Changing a nanobody against a bacterial SnoaL-like protein

The target was a bacterial SnoaL-like domain-containing protein, possibly just one domain of it, and the binder was a 118-residue nanobody. All structures and all shifts in binding were computed, and none was checked by experiment. Residues are numbered sequentially along each chain, not by an antibody scheme.

Target sequence: MTATSEWLDGYLTAWRTKDADDIRAIFTDDAEYLFHPYDAEPLRGIDAIIASWQEPEPAEPVVDFEVLIEDDRLGIVRGRTEYPGHATYLNLWEVHLAGDGRARRFVEWYMTVPDDDDAAVAAGATGGDVTS

Starting nanobody: QVQLVEYGGGSVQAGGYLRLSCVASGSISSFNAMGWYRQAPGKERELVASIFSDGKTYYADSVKGRFTISRDNAKNTVYLQMNSLKPEDTAVYYCAAAKGSPLNYDYWGQGTQVTVSS

The two are predicted to dock like this:
Amino acid sequence: MTATSEWLDGYLTAWRTKDADDIRAIFTDDAEYLFHPYDAEPLRGIDAIIASWQEPEPAEPVVDFEVLIEDDRLGIVRGRTEYPGHATYLNLWEVHLAGDGRARRFVEWYMTVPDDDDAAVAAGATGGDVTS
Amino acid sequence: QVQLVEYGGGSVQAGGYLRLSCVASGSISSFNAMGWYRQAPGKERELVASIFSDGKTYYADSVKGRFTISRDNAKNTVYLQMNSLKPEDTAVYYCAAAKGSPLNYDYWGQGTQVTVSS
């Protein structure tokens, strides 16, 4: 397990449980959580992050995430978040790790699935082969 | 510090209609999703309708076909058109908004009362 892959496992656990201690395990006390690059209004600090994560989601998400590339300070995570009947997002996350393995800065890049690509994205969501 | 304020609540007879507005103090284009929740006395808050940044919409089964959500980015406003109202639609209606792609509804209005009498 790499530092970013351990962090990702912790993220997915905290996302499922919404438990404050699980969230504290993956973000530093002074962490910044940016909802998009150059976000002028990020969540600042662990208390704000916990409060946000404990707000309701529209549905139980179906997710598929993997570490794309990393070094000892930065991980890039690629994935897909599906809210069945609501929305599907393609994600690219910047995970800026502190020395203890918690994220001190987290930046979401995301996009909605273009209508013409819905079938291809759905085929890849369960780990199936991507065909052209 | 975006704030959400609901307008348009009130009392109406069954079969009637109301249009709710949710006005944001800043640009709503930064929100990935906006929606309406409702809470009737003694019940949990439930999601009624959502509109997403790509224009797609969601409706709870209990309101599908009767309610329509829409947005006007120029006015920083989200609307809920409620037709064919039933007494079961009586509740406080809350506007909510989410940023990001884990959709957590972090922003809430104060709520507006809708009362539907038979």

The starting design sat on the target mainly through CDR3. Its Ser101 and Leu103 lay against the target's strands around Tyr89, Pro102 reached helical Trp15, and residues 104 to 106 met target Ser52 and the loop at Pro56 and Pro58. CDR1 added Asn32 beside target Tyr89 and Tyr110, CDR2 covered target His86, Ala87 and Thr112, and framework Leu47 and Trp108 rested on the target's Pro58 and Pro56. Each round was made from, and compared with, the best design so far, called the reference.

Round 1. P102H replaced a CDR3 proline that lay against target Trp15. Predicted affinity was much higher, and this design became the reference. His102 kept the Trp15 contact, packed against and hydrogen-bonded to target Tyr11, and took over from Leu103 a backbone hydrogen bond to target Tyr83. The imidazole may suit these aromatic, partly polar surroundings, though freeing the backbone from the proline ring could matter as much.

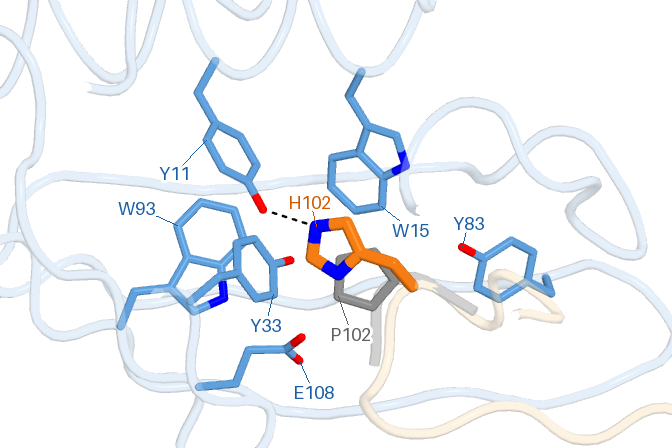
P102H with target Tyr11, Trp15 and Tyr83, showing the old side chain in gray, the new one in orange and target residues in blue. In every panel, a dashed line is a polar contact in that particular model; the text counts only contacts that most of the models share.

Round 2. S101Y changed a serine that touched target Tyr89 and Tyr110 and hydrogen-bonded to Asn91 and Glu108. The predicted effect was strongly negative, so the serine stayed. The tyrosine reached deeper, to target Tyr11, Trp15, Thr81 and Trp93, but gave up the side-chain bonds to Asn91 and Glu108. Despite the extra contacts, the ring probably crowded a site better suited to something small.

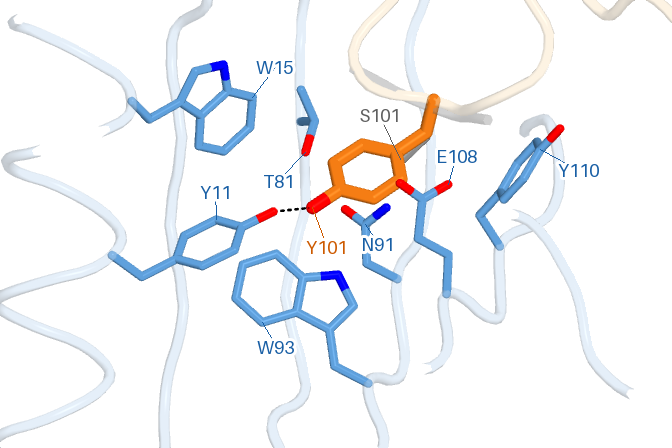
S101Y among target Tyr11, Trp15, Asn91, Trp93 and Glu108.

Round 3. N104H/Y105W altered neighbors in CDR3. Asn104 had touched target Ser52 and bonded to the Glu55 backbone, while Tyr105 made a backbone hydrogen bond with target Pro56. The pair was predicted to be beneficial and was carried forward. His104 bonded to target Lys18 and lay against Ser52, Trp53 and Glu57, and Trp105 kept the backbone bond while spreading over Pro56, Glu57 and Pro58. A broad indole is a plausible partner for proline rings, but neither change was tested alone.

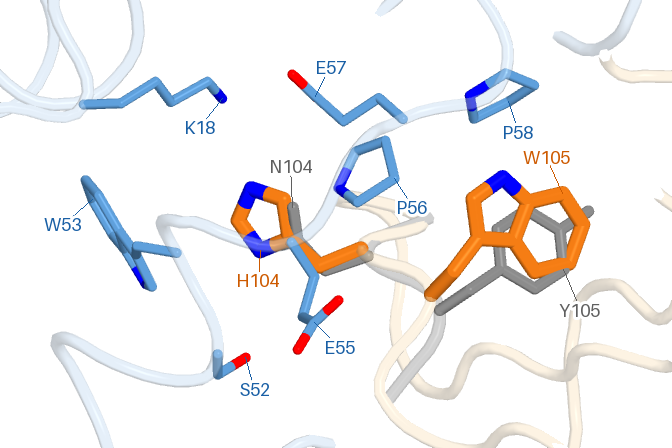
N104H/Y105W beside target Lys18, Ser52, Trp53, Pro56, Glu57 and Pro58.

Round 4. S101K/D106E changed the serine bonded to target Asn91 and Glu108, along with an aspartate bonded to target Ser52. Predicted affinity fell sharply, and both were dropped. Lys101 extended to target Trp93 but formed no salt bridge with Glu108, and Glu106 kept the Ser52 bond while adding contact with Phe35. Burying a long, charged side chain at 101 could be costly, although the glutamate may share the blame.

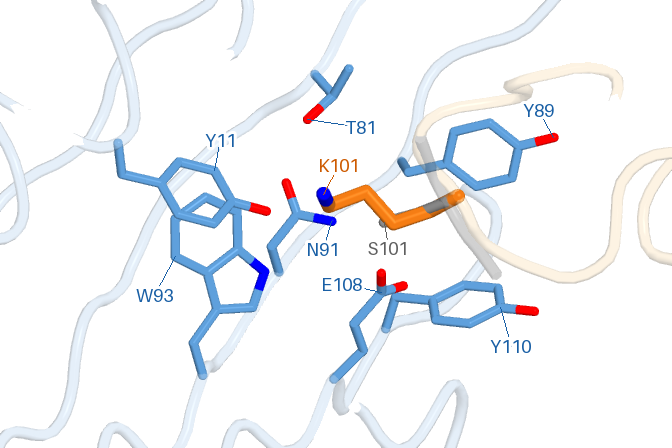
S101K with target Tyr89, Asn91, Trp93, Glu108 and Tyr110.

Round 5. F52S/D106E combined the same change to the aspartate at target Ser52 with removal of a CDR2 phenylalanine that covered target His86 and Ala87. This was predicted to be strongly deleterious, leaving the reference as it was. The binder's new serine only grazed target Tyr89, while Glu106 again met Phe35 and Ser52. Lost aromatic packing is a likely cause, but D106E had now appeared in two poor designs and could not be cleared.

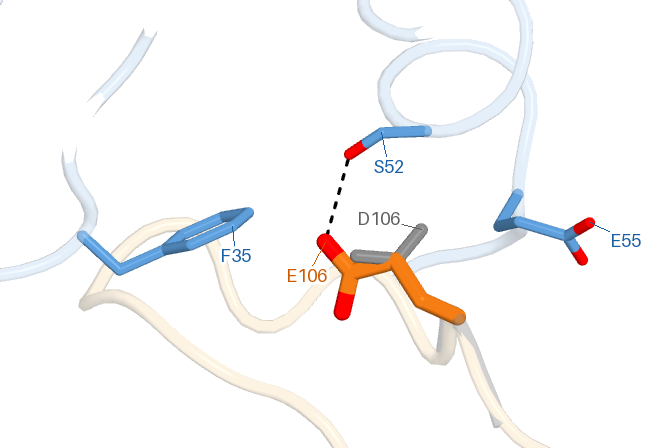
D106E near target Phe35, Ser52 and Glu55.

Round 6. N32Y replaced the CDR1 asparagine that lay against target Tyr89 and Tyr110 and hydrogen-bonded to the latter. Predicted affinity was far lower, and the change was discarded. The complex could not be modelled reliably, so there were no new contacts to interpret. Another large ring may simply not fit beside those tyrosines.

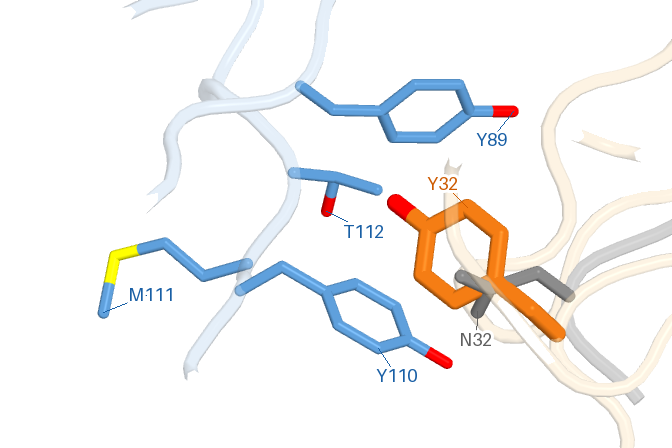
N32Y beside target Tyr89, Tyr110, Met111 and Thr112.

Round 7. K99N shortened a CDR3 lysine whose contact in the reference was with target Phe35. The predicted effect was negative, and the lysine was retained. Asn99 still touched Phe35, so the contacts did not explain the loss. In the starting model, however, the lysine had formed a salt bridge with target Asp39, hinting that positive charge helps near this acidic loop.

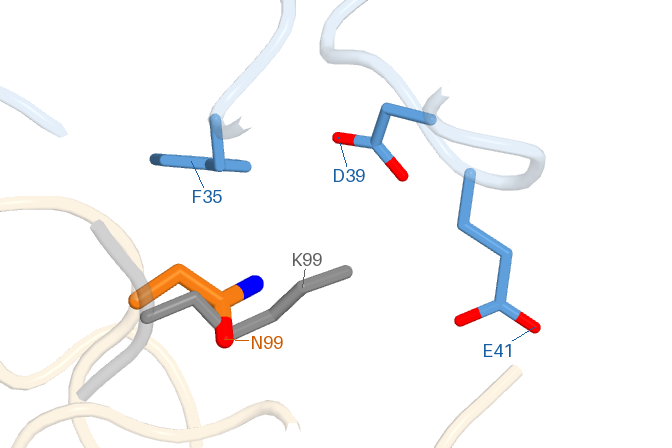
K99N with target Phe35, Asp39 and Glu41.

Round 8. S101G removed the side chain that touched target Tyr89 and Tyr110 and bonded to Asn91 and Glu108. Predicted affinity was lower, so it was not kept. Gly101 held only the backbone hydrogen bond to Glu108. It probably left a gap against the tyrosines and loosened the loop.

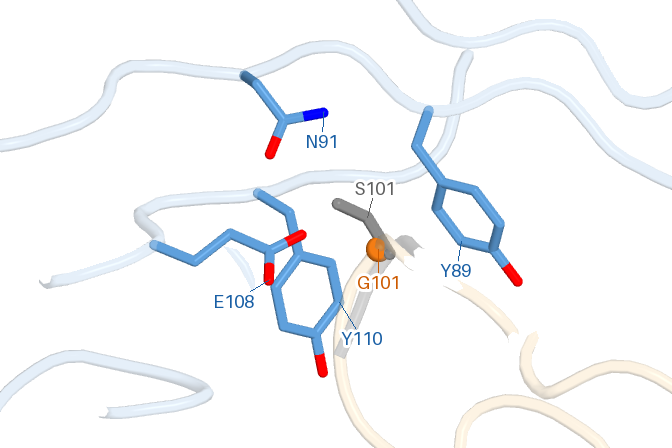
S101G with target Tyr89, Asn91, Glu108 and Tyr110.

Round 9. N32Y/S101G changed, together, two binder residues that both rested on target Tyr89 and Tyr110. The combination was predicted to be strongly deleterious and was set aside. No dependable binding arrangement emerged, as with N32Y alone. Any room freed at 101 apparently did not compensate for the tyrosine at 32.

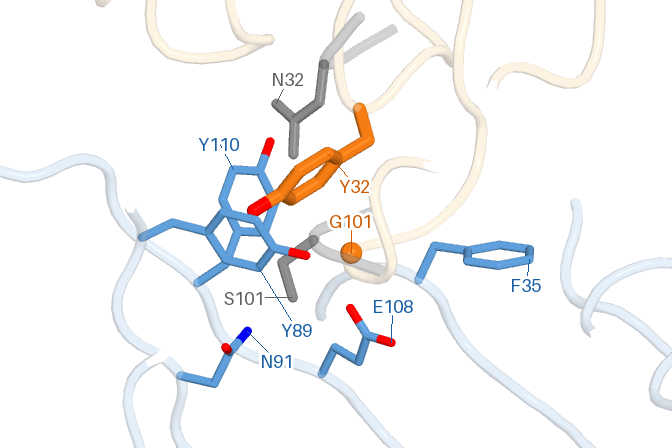
N32Y/S101G near target Phe35, Tyr89, Asn91, Glu108 and Tyr110.

Round 10. N32S/G100L shrank the asparagine bonded to target Tyr110 and enlarged a CDR3 glycine that only brushed target Phe35, Glu108 and Tyr110. The predicted effect was again strongly negative, and the reference stood. The binder's placement was too uncertain to read. Serine may have lost the asparagine's fit, or leucine may have disrupted a turn that needs glycine.

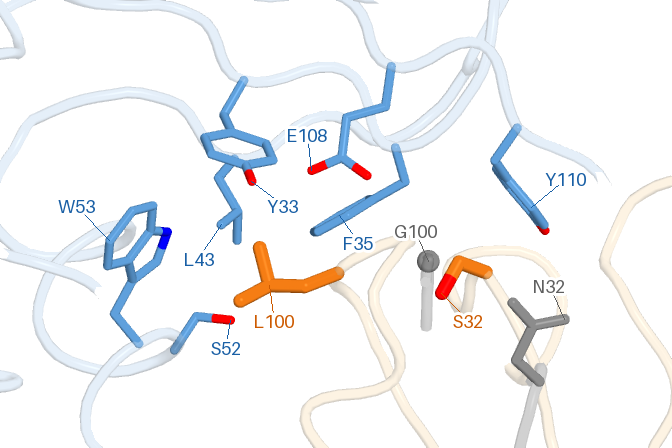
N32S/G100L near target Tyr33, Phe35, Glu108 and Tyr110.

Round 11. H102V replaced a histidine that by now bonded to target Tyr11, Tyr33 and Glu108 and packed against Tyr11, Trp15 and Trp93. It was predicted to be neutral, and the histidine stayed. Val102 touched only Trp15, and the backbone bond to target Tyr83 passed back to Leu103. The histidine's polar bonds may therefore do little more than repay the cost of burying it, and the predicted gain in round 1 may have owed much to losing proline.

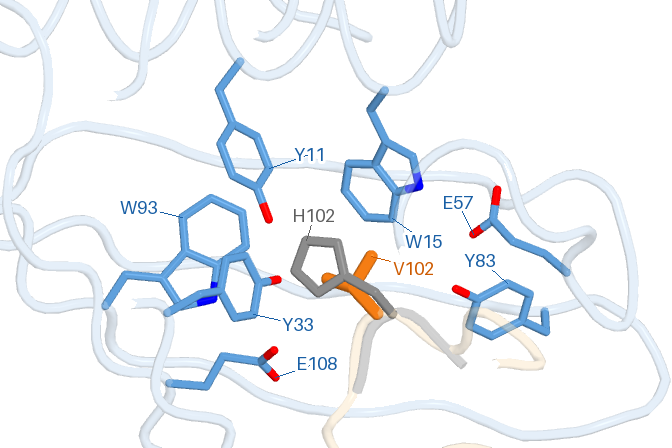
H102V among target Tyr11, Trp15, Tyr33, Trp93 and Glu108.

Round 12. D54N/S101P changed a CDR2 aspartate resting on target Thr112 and the serine bonded to target Asn91 and Glu108. Predicted affinity was much lower, so neither was adopted. Asn54 made only marginal contact with Thr112 and Val113. Pro101 still lay against the target's tyrosines but lost its hydrogen bonds, including the backbone one to Glu108. Proline has no amide hydrogen to donate, making it the likelier culprit, though D54N was not tested separately.

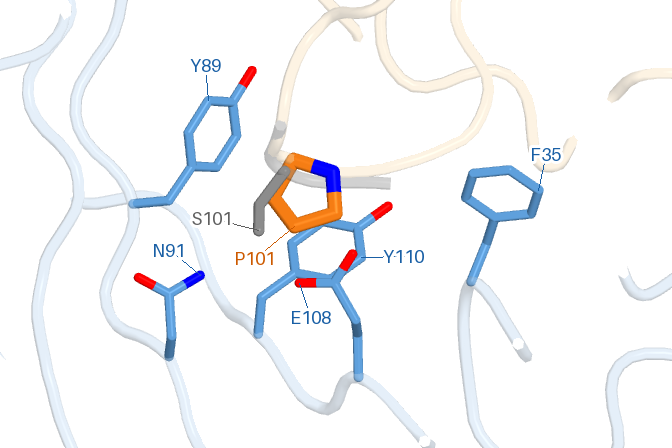
S101P with target Tyr89, Asn91, Glu108 and Tyr110.

Round 13. K99M swapped the lysine on target Phe35 for an uncharged side chain of similar length. This was predicted to be deleterious and was not kept. Met99 preserved the Phe35 contact. Since both asparagine and methionine fared worse, the missing charge near target Asp39 and Glu41 was a reasonable explanation, even without a salt bridge in the reference model.

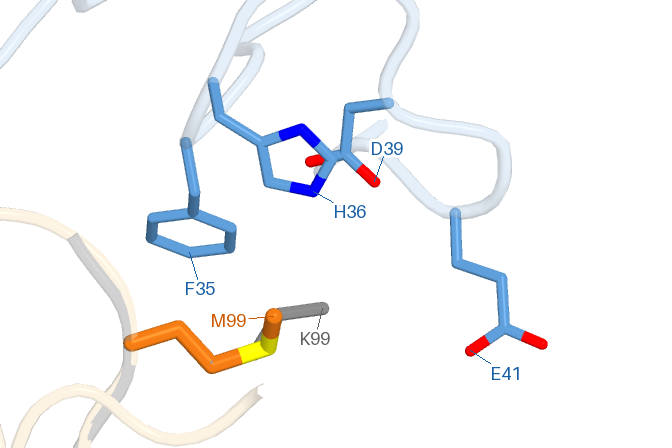
K99M with target Phe35, His36, Asp39 and Glu41.

Round 14. S101A/L103I changed the serine bonded to target Asn91 and Glu108 and a leucine nestled among target Pro58, Tyr83 and Tyr89. The predicted effect was positive, giving a new reference. Ala101 lost the hydroxyl's bonds but kept both the tyrosine packing and the backbone bond to Glu108. Ile103 retained the leucine's partners and took over the backbone bond to Tyr83, while His102 gained a bond to target Trp15. The hydroxyl thus seemed dispensable, and isoleucine's branching may have steadied the loop, but the credit could not be divided.

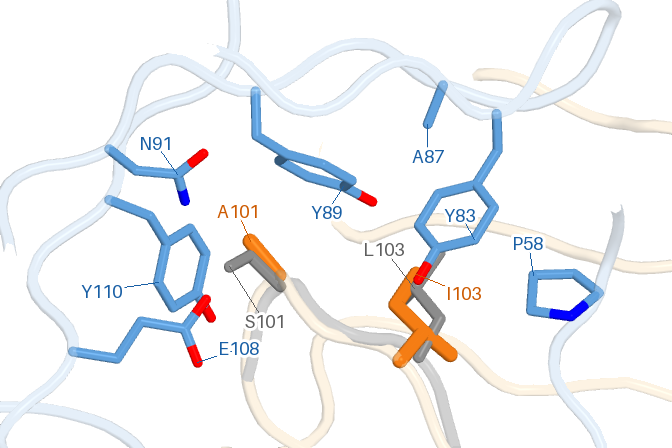
S101A/L103I with target Pro58, Tyr83, Tyr89, Glu108 and Tyr110.

Round 15. K56G/H104R removed a CDR2 lysine that formed salt bridges with target Asp115 and Asp118 and bonded to the Val113 backbone. It also replaced the histidine lying against target Ser52, Trp53, Glu55 and Glu57. Predicted affinity was higher, and both changes were kept. Gly56 had no lasting contact, whereas Arg104 hydrogen-bonded to target Tyr33 and Ser52 and packed against them and Trp53. Arginine's flat, charged tip suits aromatic rings and hydroxyls, and the lysine's salt bridges may have been worth little, although neither change was isolated.

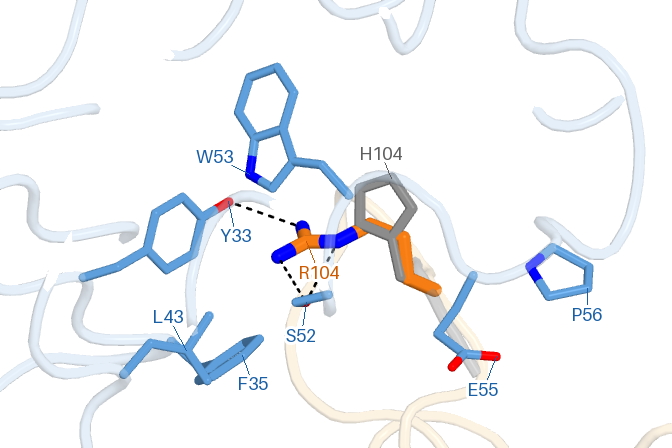
H104R among target Tyr33, Ser52, Trp53 and Glu55.

That last design was the best overall, with a confidently modelled interface and far higher predicted affinity than the start. It carried K56G/S101A/P102H/L103I/N104R/Y105W.

Final nanobody: QVQLVEYGGGSVQAGGYLRLSCVASGSISSFNAMGWYRQAPGKERELVASIFSDGGTYYADSVKGRFTISRDNAKNTVYLQMNSLKPEDTAVYYCAAAKGAHIRWDYWGQGTQVTVSS

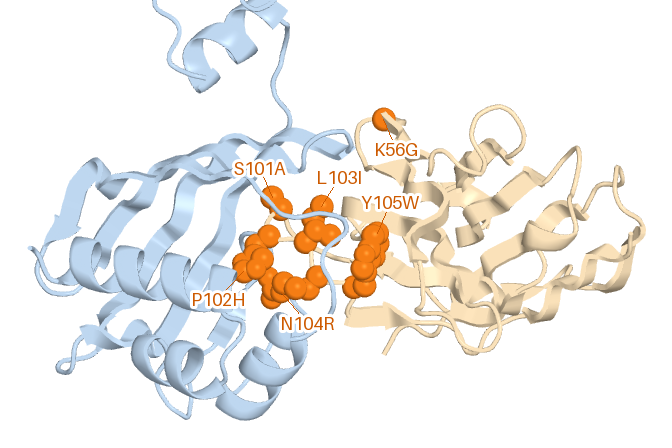
The whole final complex, with the target in pale blue, the binder in pale orange and side chains that differ from the start as orange spheres.

For this target, the predictions favor an interface carried by CDR3 residues 99 to 106. Position 101 should be small, alanine or serine, touching target Tyr89 and Tyr110 with its backbone bonded to Glu108. Histidine or valine serves at 102 against target Trp15, and lysine is preferred at 99 near the acidic loop. With less certainty, because they arrived in pairs, the predictions favor isoleucine at 103 by target Tyr83, arginine at 104 by Tyr33 and Trp53, and tryptophan at 105 over Pro56 and Pro58.

They also favor keeping the binder's Asn32 and, on weaker evidence, its Phe52, Asp54, Gly100 and Asp106. They disfavor tyrosine at 32, an uncharged residue at 99, proline at 102, and tyrosine or glycine at 101, where lysine and proline are also suspect. Additional contacts alone were a poor guide to predicted affinity.